The target is ribonuclease VapC from a Candidatus Bathyarchaeota archaeon.

Target sequence: MQTVILDSNILVKLVANEPGSDEVRKHIEALLEGGSDLYTVDLALLEALNALWKHAKLSGDLDESEALNASEDLIQIYTRLNILESKMLYREVLELALSLNITVYDALYIAATRKLGAKLYTADRRLRDIASRYVIMLET

Starting minibinder sequence: MSDEERNRALARAARELRRALEENRRAVERLGKESPEVKAGYIRLLAALISVRSKAPRGSDNFAEFERLLAEARALMSQ

This is the structural model for those sequences.
Amino acid sequence: MQTVILDSNILVKLVANEPGSDEVRKHIEALLEGGSDLYTVDLALLEALNALWKHAKLSGDLDESEALNASEDLIQIYTRLNILESKMLYREVLELALSLNITVYDALYIAATRKLGAKLYTADRRLRDIASRYVIMLET
Amino acid sequence: MSDEERNRALARAARELRRALEENRRAVERLGKESPEVKAGYIRLLAALISVRSKAPRGSDNFAEFERLLAEARALMSQ
């Protein structure tokens, strides 16, 4: 059984209709059917909520009611994932951020992935390019 | 696929997902909502419901049924 860390953008694709959402839903279904353990980090909830806010207030492709409904689905999924708390990773997060010259937000996902010997699942090419040098990425 | 074929496929999916919701309800009763198996099944149920809702025309009977199923799914884990 493998352990997978989900980036916030994967959570958004699960609850919203973005390019790639159908593929993400299929991948998550296959992972769960195969008995994979799904994790995310505490930060991911706020990042996903901010993405829904951008959909409503910047892009306009969701109205406010739709964004709130998506947030209801988001919290239900999030609370059923295994959550790594940043306070339990704080030292490694800062050490990685300093040594790799990256943000602590990116370092949190890398540190979480390393701690569990997991694979990282992200739809963000920038994070993928950074993290692939240090952790195993989920093949999609 | 014609609109009629699409509506029939979505109606079939609605019936399948209602059965899946009931299976999830029974699993919560048997294993508890904190069980890893229940949590995984619940994520699968929600993801499937969100997916098919996105394919149903707004205002259609299928859309309304998927909205009801989503509301029931949210309530299931609130008990």
């Amino acid at each position: 059984m493998q352990t997978v860390i989900l980036d916030s953008n994967i959570l958004v694709k699960l609850v919203a209709n973005e390019p790639g959402s159908d593929e993400v839903r299929k991948h998550i279904e296959a992972l769960l059917e195969g008995g994979s353990d799904l994790y995310t980090v505490d930060l991911a909830l706020l990042e996903a909520l901010n993405a829904l806010w951008k959909h409503a207030k910047l892009s306009g492709d969701l109205d406010e009611s739709e964004a709130l409904n998506a947030s209801e689905d988001l919290i239900q999924i999030y609370t059923r994932l295994n959550i790594l708390e940043s306070k339990m990773l704080y030292r490694e997060v800062l050490e990685l951020a300093l040594s790799l010259n990256i943000t602590v937000y990116d370092a949190l996902y890398i540190a979480a992935t390393r701690k569990l010997g997991a694979k990282l699942y992200t739809a963000d090419r920038r994070l993928r390019d950074i993290a692939s040098r240090y952790v195993i990425m989920l093949e999609t | 696929m014609s609109d009629e074929e699409r509506n029939r496929a979505l109606a079939r999916a609605a019936r399948e997902l209602r059965r899946a919701l009931e299976e999830n309800r029974r699993a919560v009763e048997r294993l508890g909502k904190e069980s890893p198996e229940v949590k995984a099944g619940y994520i699968r149920l929600l993801a499937a419901l969100i997916s098919v809702r996105s394919k149903a025309p707004r205002g259609s009977d299928n859309f309304a049924e998927f909205e009801r199923l989503l509301a029931e799914a949210r309530a299931l884990m609130s008990q």

All structures and changes in binding described here come from computational prediction, and none has been measured in the lab.

If we introduce I to E at position 50 in the first trial, what we see is much looser predicted binding. I50, in the binder's second helix, rests against target V15 and D73, and with glutamate the complex can no longer be modelled with confidence. A negative charge probably fits poorly between a hydrophobic side chain and another acid. The starting design remains the parent sequence.

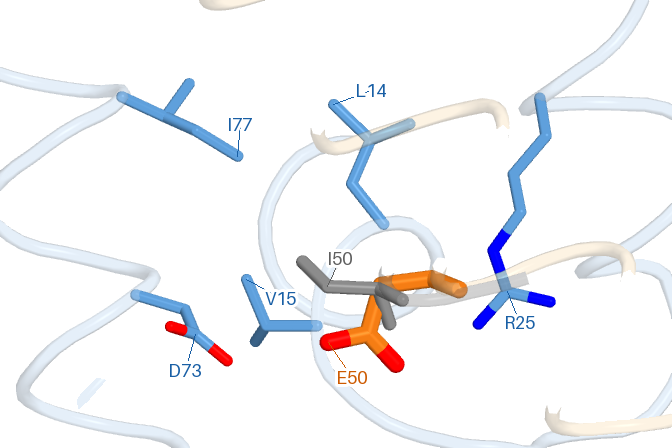
I to E at position 50 near target V15, D73 and I77, with the old side chain in gray, the new one in orange and target residues in blue. These views use one predicted model apiece and draw its polar contacts as dashes; the discussion ignores those that don't recur across predictions.

When S to Q at position 51 is introduced into the parent sequence, predicted binding is essentially unchanged. The serine only grazes target D22 and R25, while the longer glutamine lies against both. Binder L46 loses contact with target I77, which may offset any gain. S51 stays.

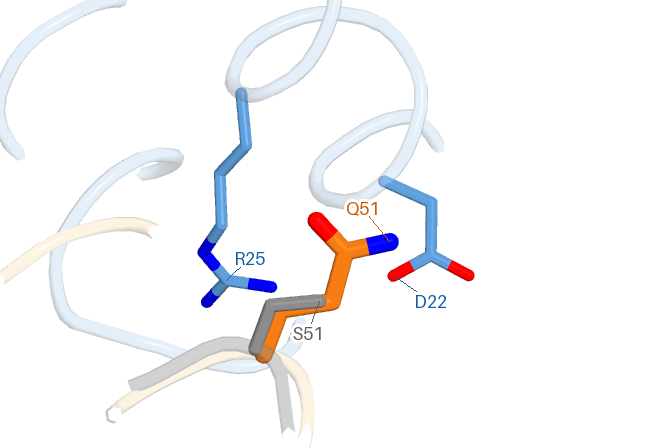
S to Q at position 51, beside target D22 and R25.

The variant with K to S at position 39 is predicted to be strongly affinity-lowering. Both residues touch target R80, but in the variant, binder R44 loses its salt bridge to target E29. Lysine's long aliphatic stem may cover R80 better, though the contacts do not fully explain so large a drop. K39 is kept.

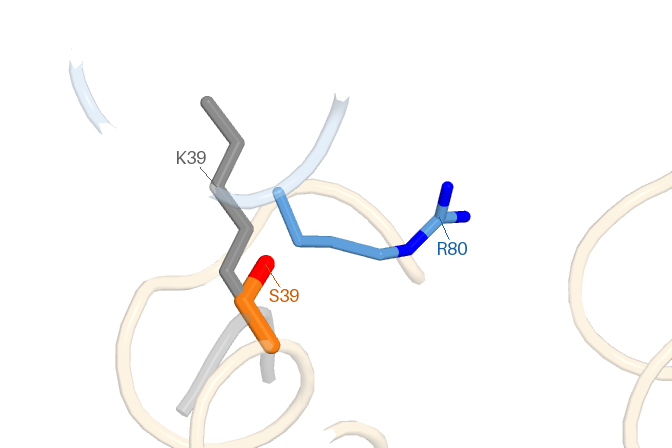
K to S at position 39, with target R80.

If A to V at position 40 is introduced into the binder, binding is expected to weaken sharply. Alanine hardly reaches target L32, and valine packs against it. The added hydrophobic contact looks attractive, but a branched side chain may crowd a spot where the two helices need to sit close. The mutation is dropped.

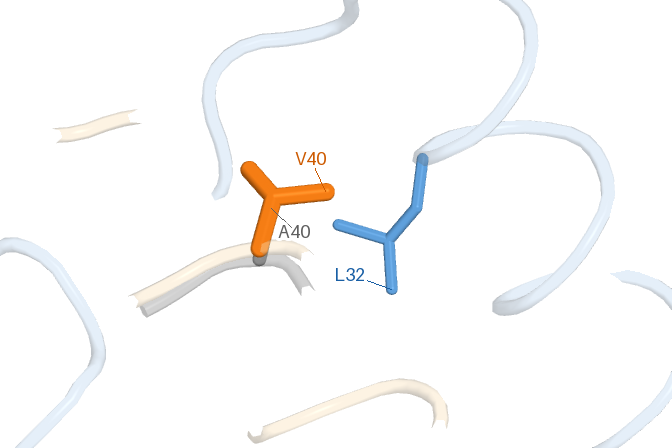
A to V at position 40, facing target L32.

What Y to L at position 42 does to predicted binding is improve it. Leucine keeps the tyrosine's packing on target R80 and gives up its hydrogen bond to target Q76. Elsewhere, binder A40 and S51 settle against target L32 and R25, binder L46 shifts from target Q76 to D73, and binder R53 loses its salt bridge to D73. The smaller side chain plausibly lets the whole helix seat better. This variant becomes the parent sequence.

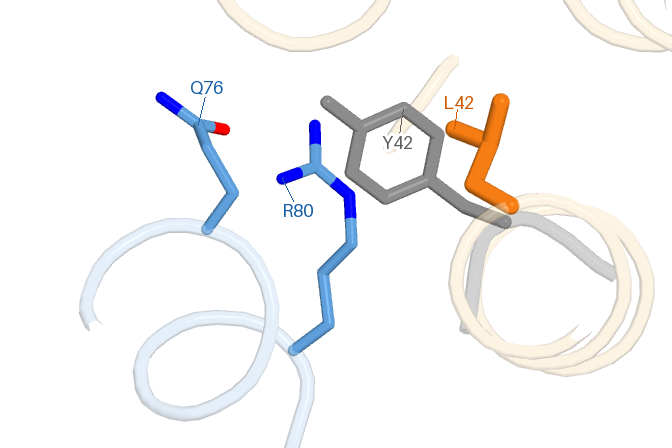
Y to L at position 42, with target Q76 and R80.

In terms of predicted binding, M to Q at position 77 is a step backward from the parent sequence. M77, in the third helix, packs against target Q76 and R80 and makes a backbone hydrogen bond with R80. Glutamine still touches and hydrogen-bonds to R80 but leaves Q76. Binder A40, L46 and R53 revert to their earlier contacts, and binder S78 loses a hydrogen bond to Q76. A nonpolar side chain seems better suited to lying across these target residues, and M77 stays.

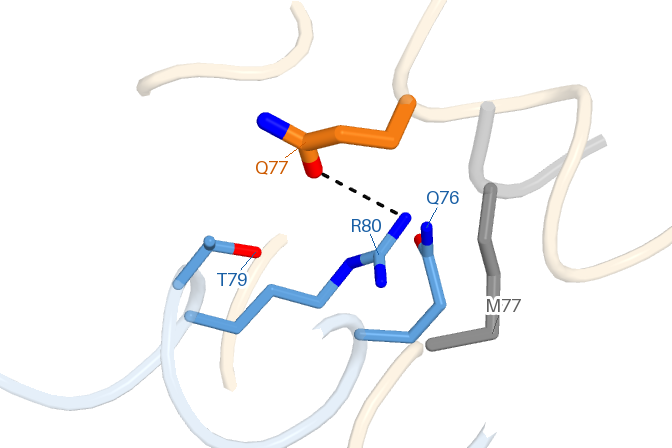
M to Q at position 77, near target Q76, T79 and R80.

If we introduce S to T at position 51, the prediction is tighter binding. Where serine simply rests on target R25, threonine hydrogen-bonds to it. Binder A47 and I50 also come to pack on R25, and A47 on target E29, although binder R44 loses its salt bridge to E29. The extra methyl group may orient the hydroxyl toward the arginine. T51 joins L42 in the parent sequence.

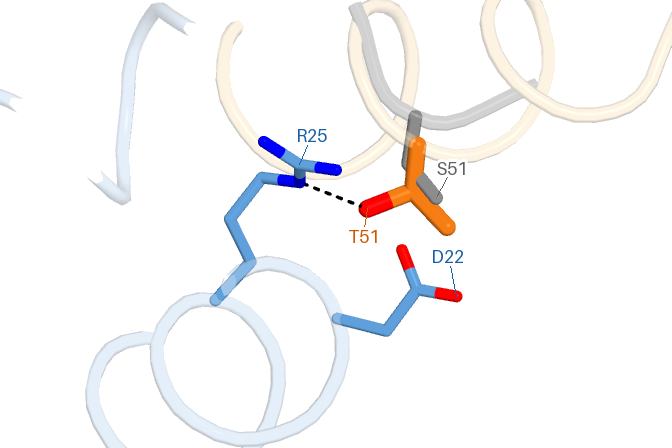
S to T at position 51, beside target D22 and R25.

When R to K at position 58 is introduced, modelled binding stays about the same. This loop residue forms a salt bridge with target E66 in both versions, suggesting that either positive side chain serves. The parent sequence retains R58.

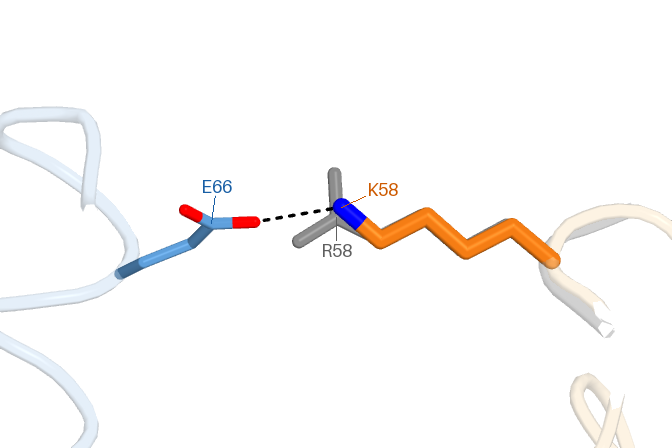
R to K at position 58, opposite target E66.

The variant with R to S at position 44 is computed to be strongly affinity-lowering. R44 lies across target L32 and E33 and forms a salt bridge with E33. Serine only brushes target E29 and L32, and binder A47 also comes away from E29. This acidic stretch of the target appears to need both the reach and the charge of arginine, which is kept.

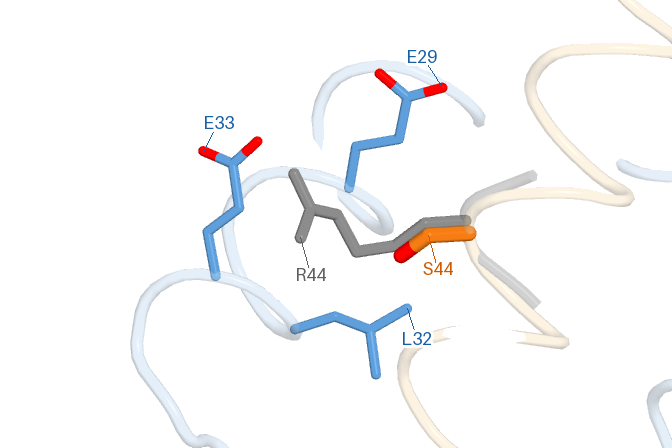
R to S at position 44, with target E29, L32 and E33.

If I to F at position 43 is introduced into the binder, predicted binding weakens greatly. I43 nestles between target L32 and R80, whereas phenylalanine yields no reliable model of the complex. The rigid ring is probably too large for this space, even though it is hydrophobic. The parent sequence is unchanged.

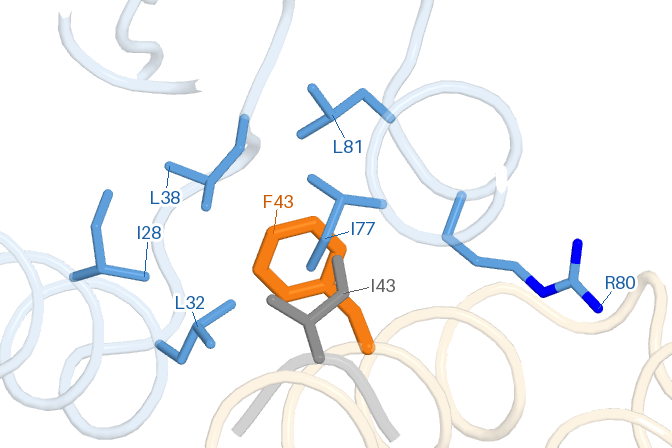
I to F at position 43, among target I28, L32, I77, R80 and L81.

What A to R at position 48 does to predicted binding is essentially nothing. Alanine sits just at the edge of target E29, while arginine packs on it and adds a salt bridge. Binder A47 loses its own contact with E29, so the mutation may merely swap one interaction for another. It is not carried forward.

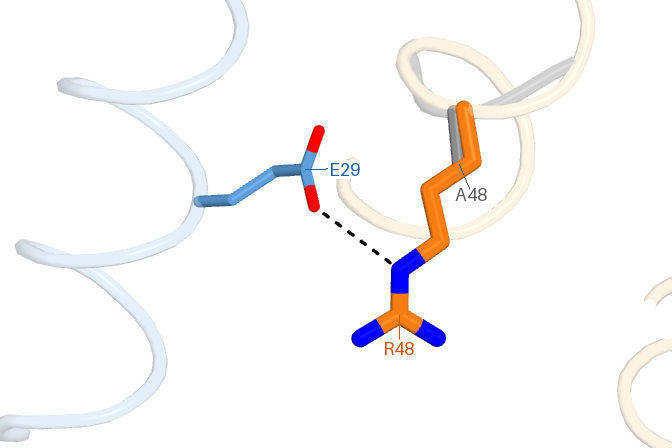
A to R at position 48, next to target E29.

In terms of predicted binding, A to L at position 40 is a large step backward. Leucine touches target L32, as alanine now does. Binder R44 regains its salt bridge to target E29 but stops packing on E33, and binder A47 leaves E29. Together with the valine result, this suggests that extra bulk here pushes the helix out of place. A40 stays.

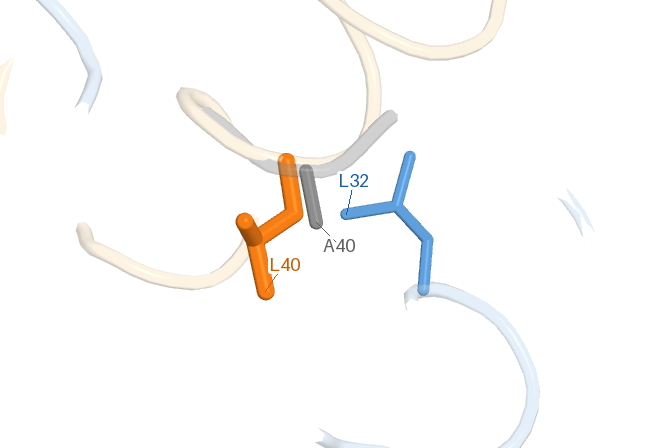
A to L at position 40, facing target L32.

If we introduce A to L at position 47, what we expect to see is tighter binding. Alanine touches target R25 and E29, and leucine keeps those contacts while reaching further in to target L14 and I28. It appears to fill a hydrophobic recess behind the charged surface residues, where there is room for a larger side chain. L47 is added to the parent sequence.

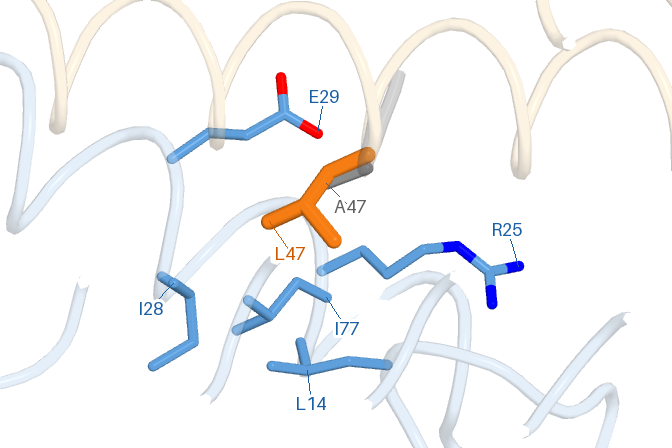
A to L at position 47, with target L14, R25, I28, E29 and I77.

When S to T at position 78 is introduced into the parent sequence, predicted binding is left much as it was. Both residues hydrogen-bond to target Q76 from near the binder's C-terminus, and the added methyl group finds no new partner. S78 is retained.

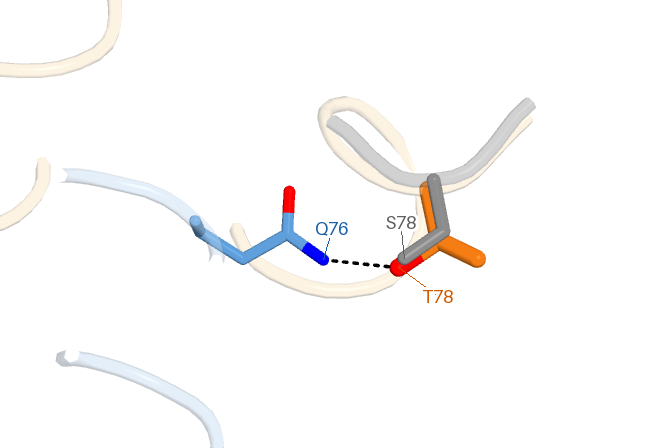
S to T at position 78, beside target Q76.

The variant with I to A at position 43 is predicted to lower affinity substantially. Alanine loses target R80 and scarcely reaches L32. The change spreads along the helix, with binder A40, L46 and L47 leaving target L32, D73 and R25, respectively. New contacts from binder L46 to target Q76 and binder R53 to target D73 do not compensate. With both a larger and a smaller residue faring badly, the site seems closely matched to isoleucine, which stays.

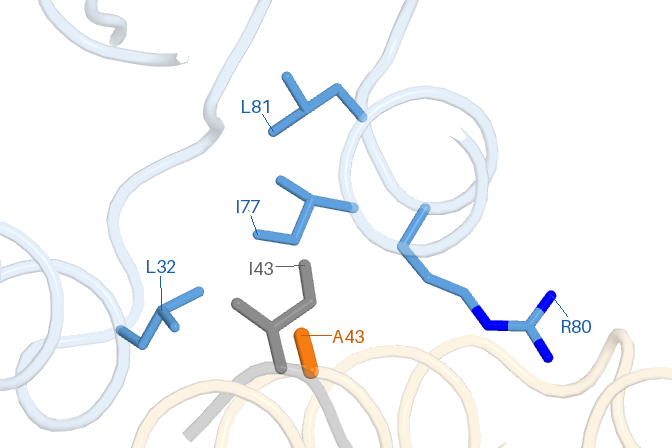
I to A at position 43, among target L32, I77, R80 and L81.

If T to I at position 51 is introduced into the binder, binding is predicted to weaken. Isoleucine packs on target R25 but has no hydroxyl to hydrogen-bond with it. Binder L47 loses contact with target R25 and E29, while binder R44 pairs with E29 again. Since serine and glutamine also lacked this hydrogen bond, threonine's advantage probably comes from combining a hydroxyl with a compact, branched shape. T51 is kept.

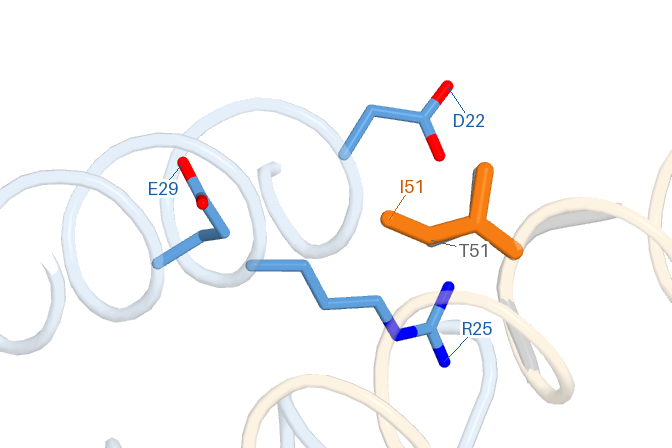
T to I at position 51, near target D22, R25 and E29.

What S to A at position 78 does to computed binding is next to nothing. Alanine gives up the hydrogen bond to target Q76 and makes only glancing contact. That bond therefore seems to contribute little, perhaps because water can satisfy the same groups at the edge of the interface. The parent sequence keeps S78.

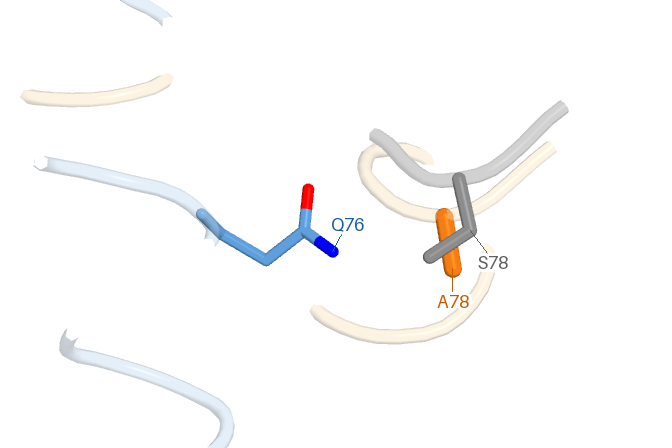
S to A at position 78, beside target Q76.

In terms of predicted binding, S to R at position 54 is neither a gain nor a loss. Serine lies just short of target N17, D22 and R25, and arginine extends to pack on and hydrogen-bond with N17 in a target loop. Meanwhile, binder I50 leaves target D73 and binder R58 loses its salt bridge to target E66, so the changes may cancel. The mutation is not adopted.

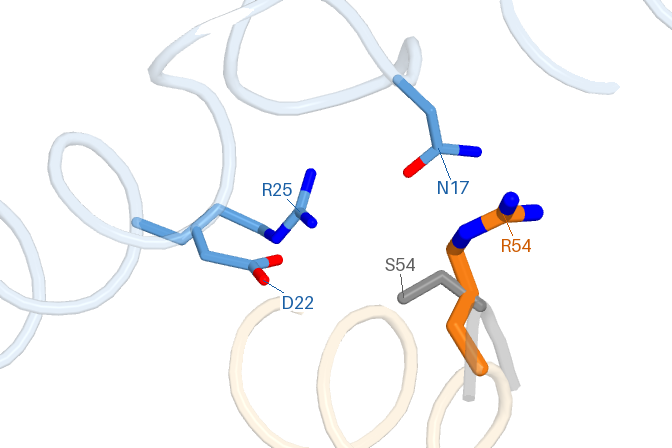
S to R at position 54, with target N17, D22 and R25.

The best design overall carries Y to L at position 42, A to L at position 47 and S to T at position 51. It is predicted to bind far better than the starting design, and its interface is modelled with confidence.

Final sequence: MSDEERNRALARAARELRRALEENRRAVERLGKESPEVKAGLIRLLLALITVRSKAPRGSDNFAEFERLLAEARALMSQ

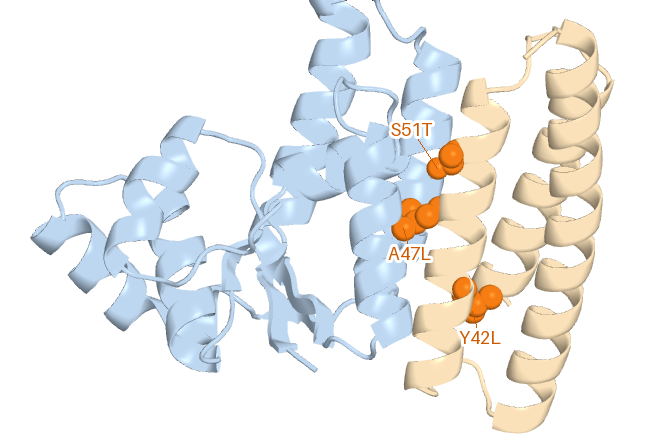
The final complex, with the target in pale blue, the binder in pale orange and the side chains that differ from the start as orange spheres.

Against this target, the predictions favor a binder whose second helix carries the interface with closely fitted aliphatic side chains. That means isoleucine at 43 between target L32 and R80, leucine at 47 reaching target L14 and I28, leucine rather than tyrosine at 42, isoleucine at 50, and a small alanine at 40. Around this core, they favor threonine at 51 to hydrogen-bond with target R25, arginine at 44 to pair with target E33, and the long side chains of K39 and M77 against target R80. Positions 48, 54, 58 and 78 tolerate the mutations tried, with no predicted benefit from new polar contacts at 48 or 54. The changes to avoid are added bulk at 40, a much larger or smaller residue at 43, a negative charge at 50, shortening 39 or 44 to serine, a purely hydrophobic residue at 51, and a polar replacement for M77.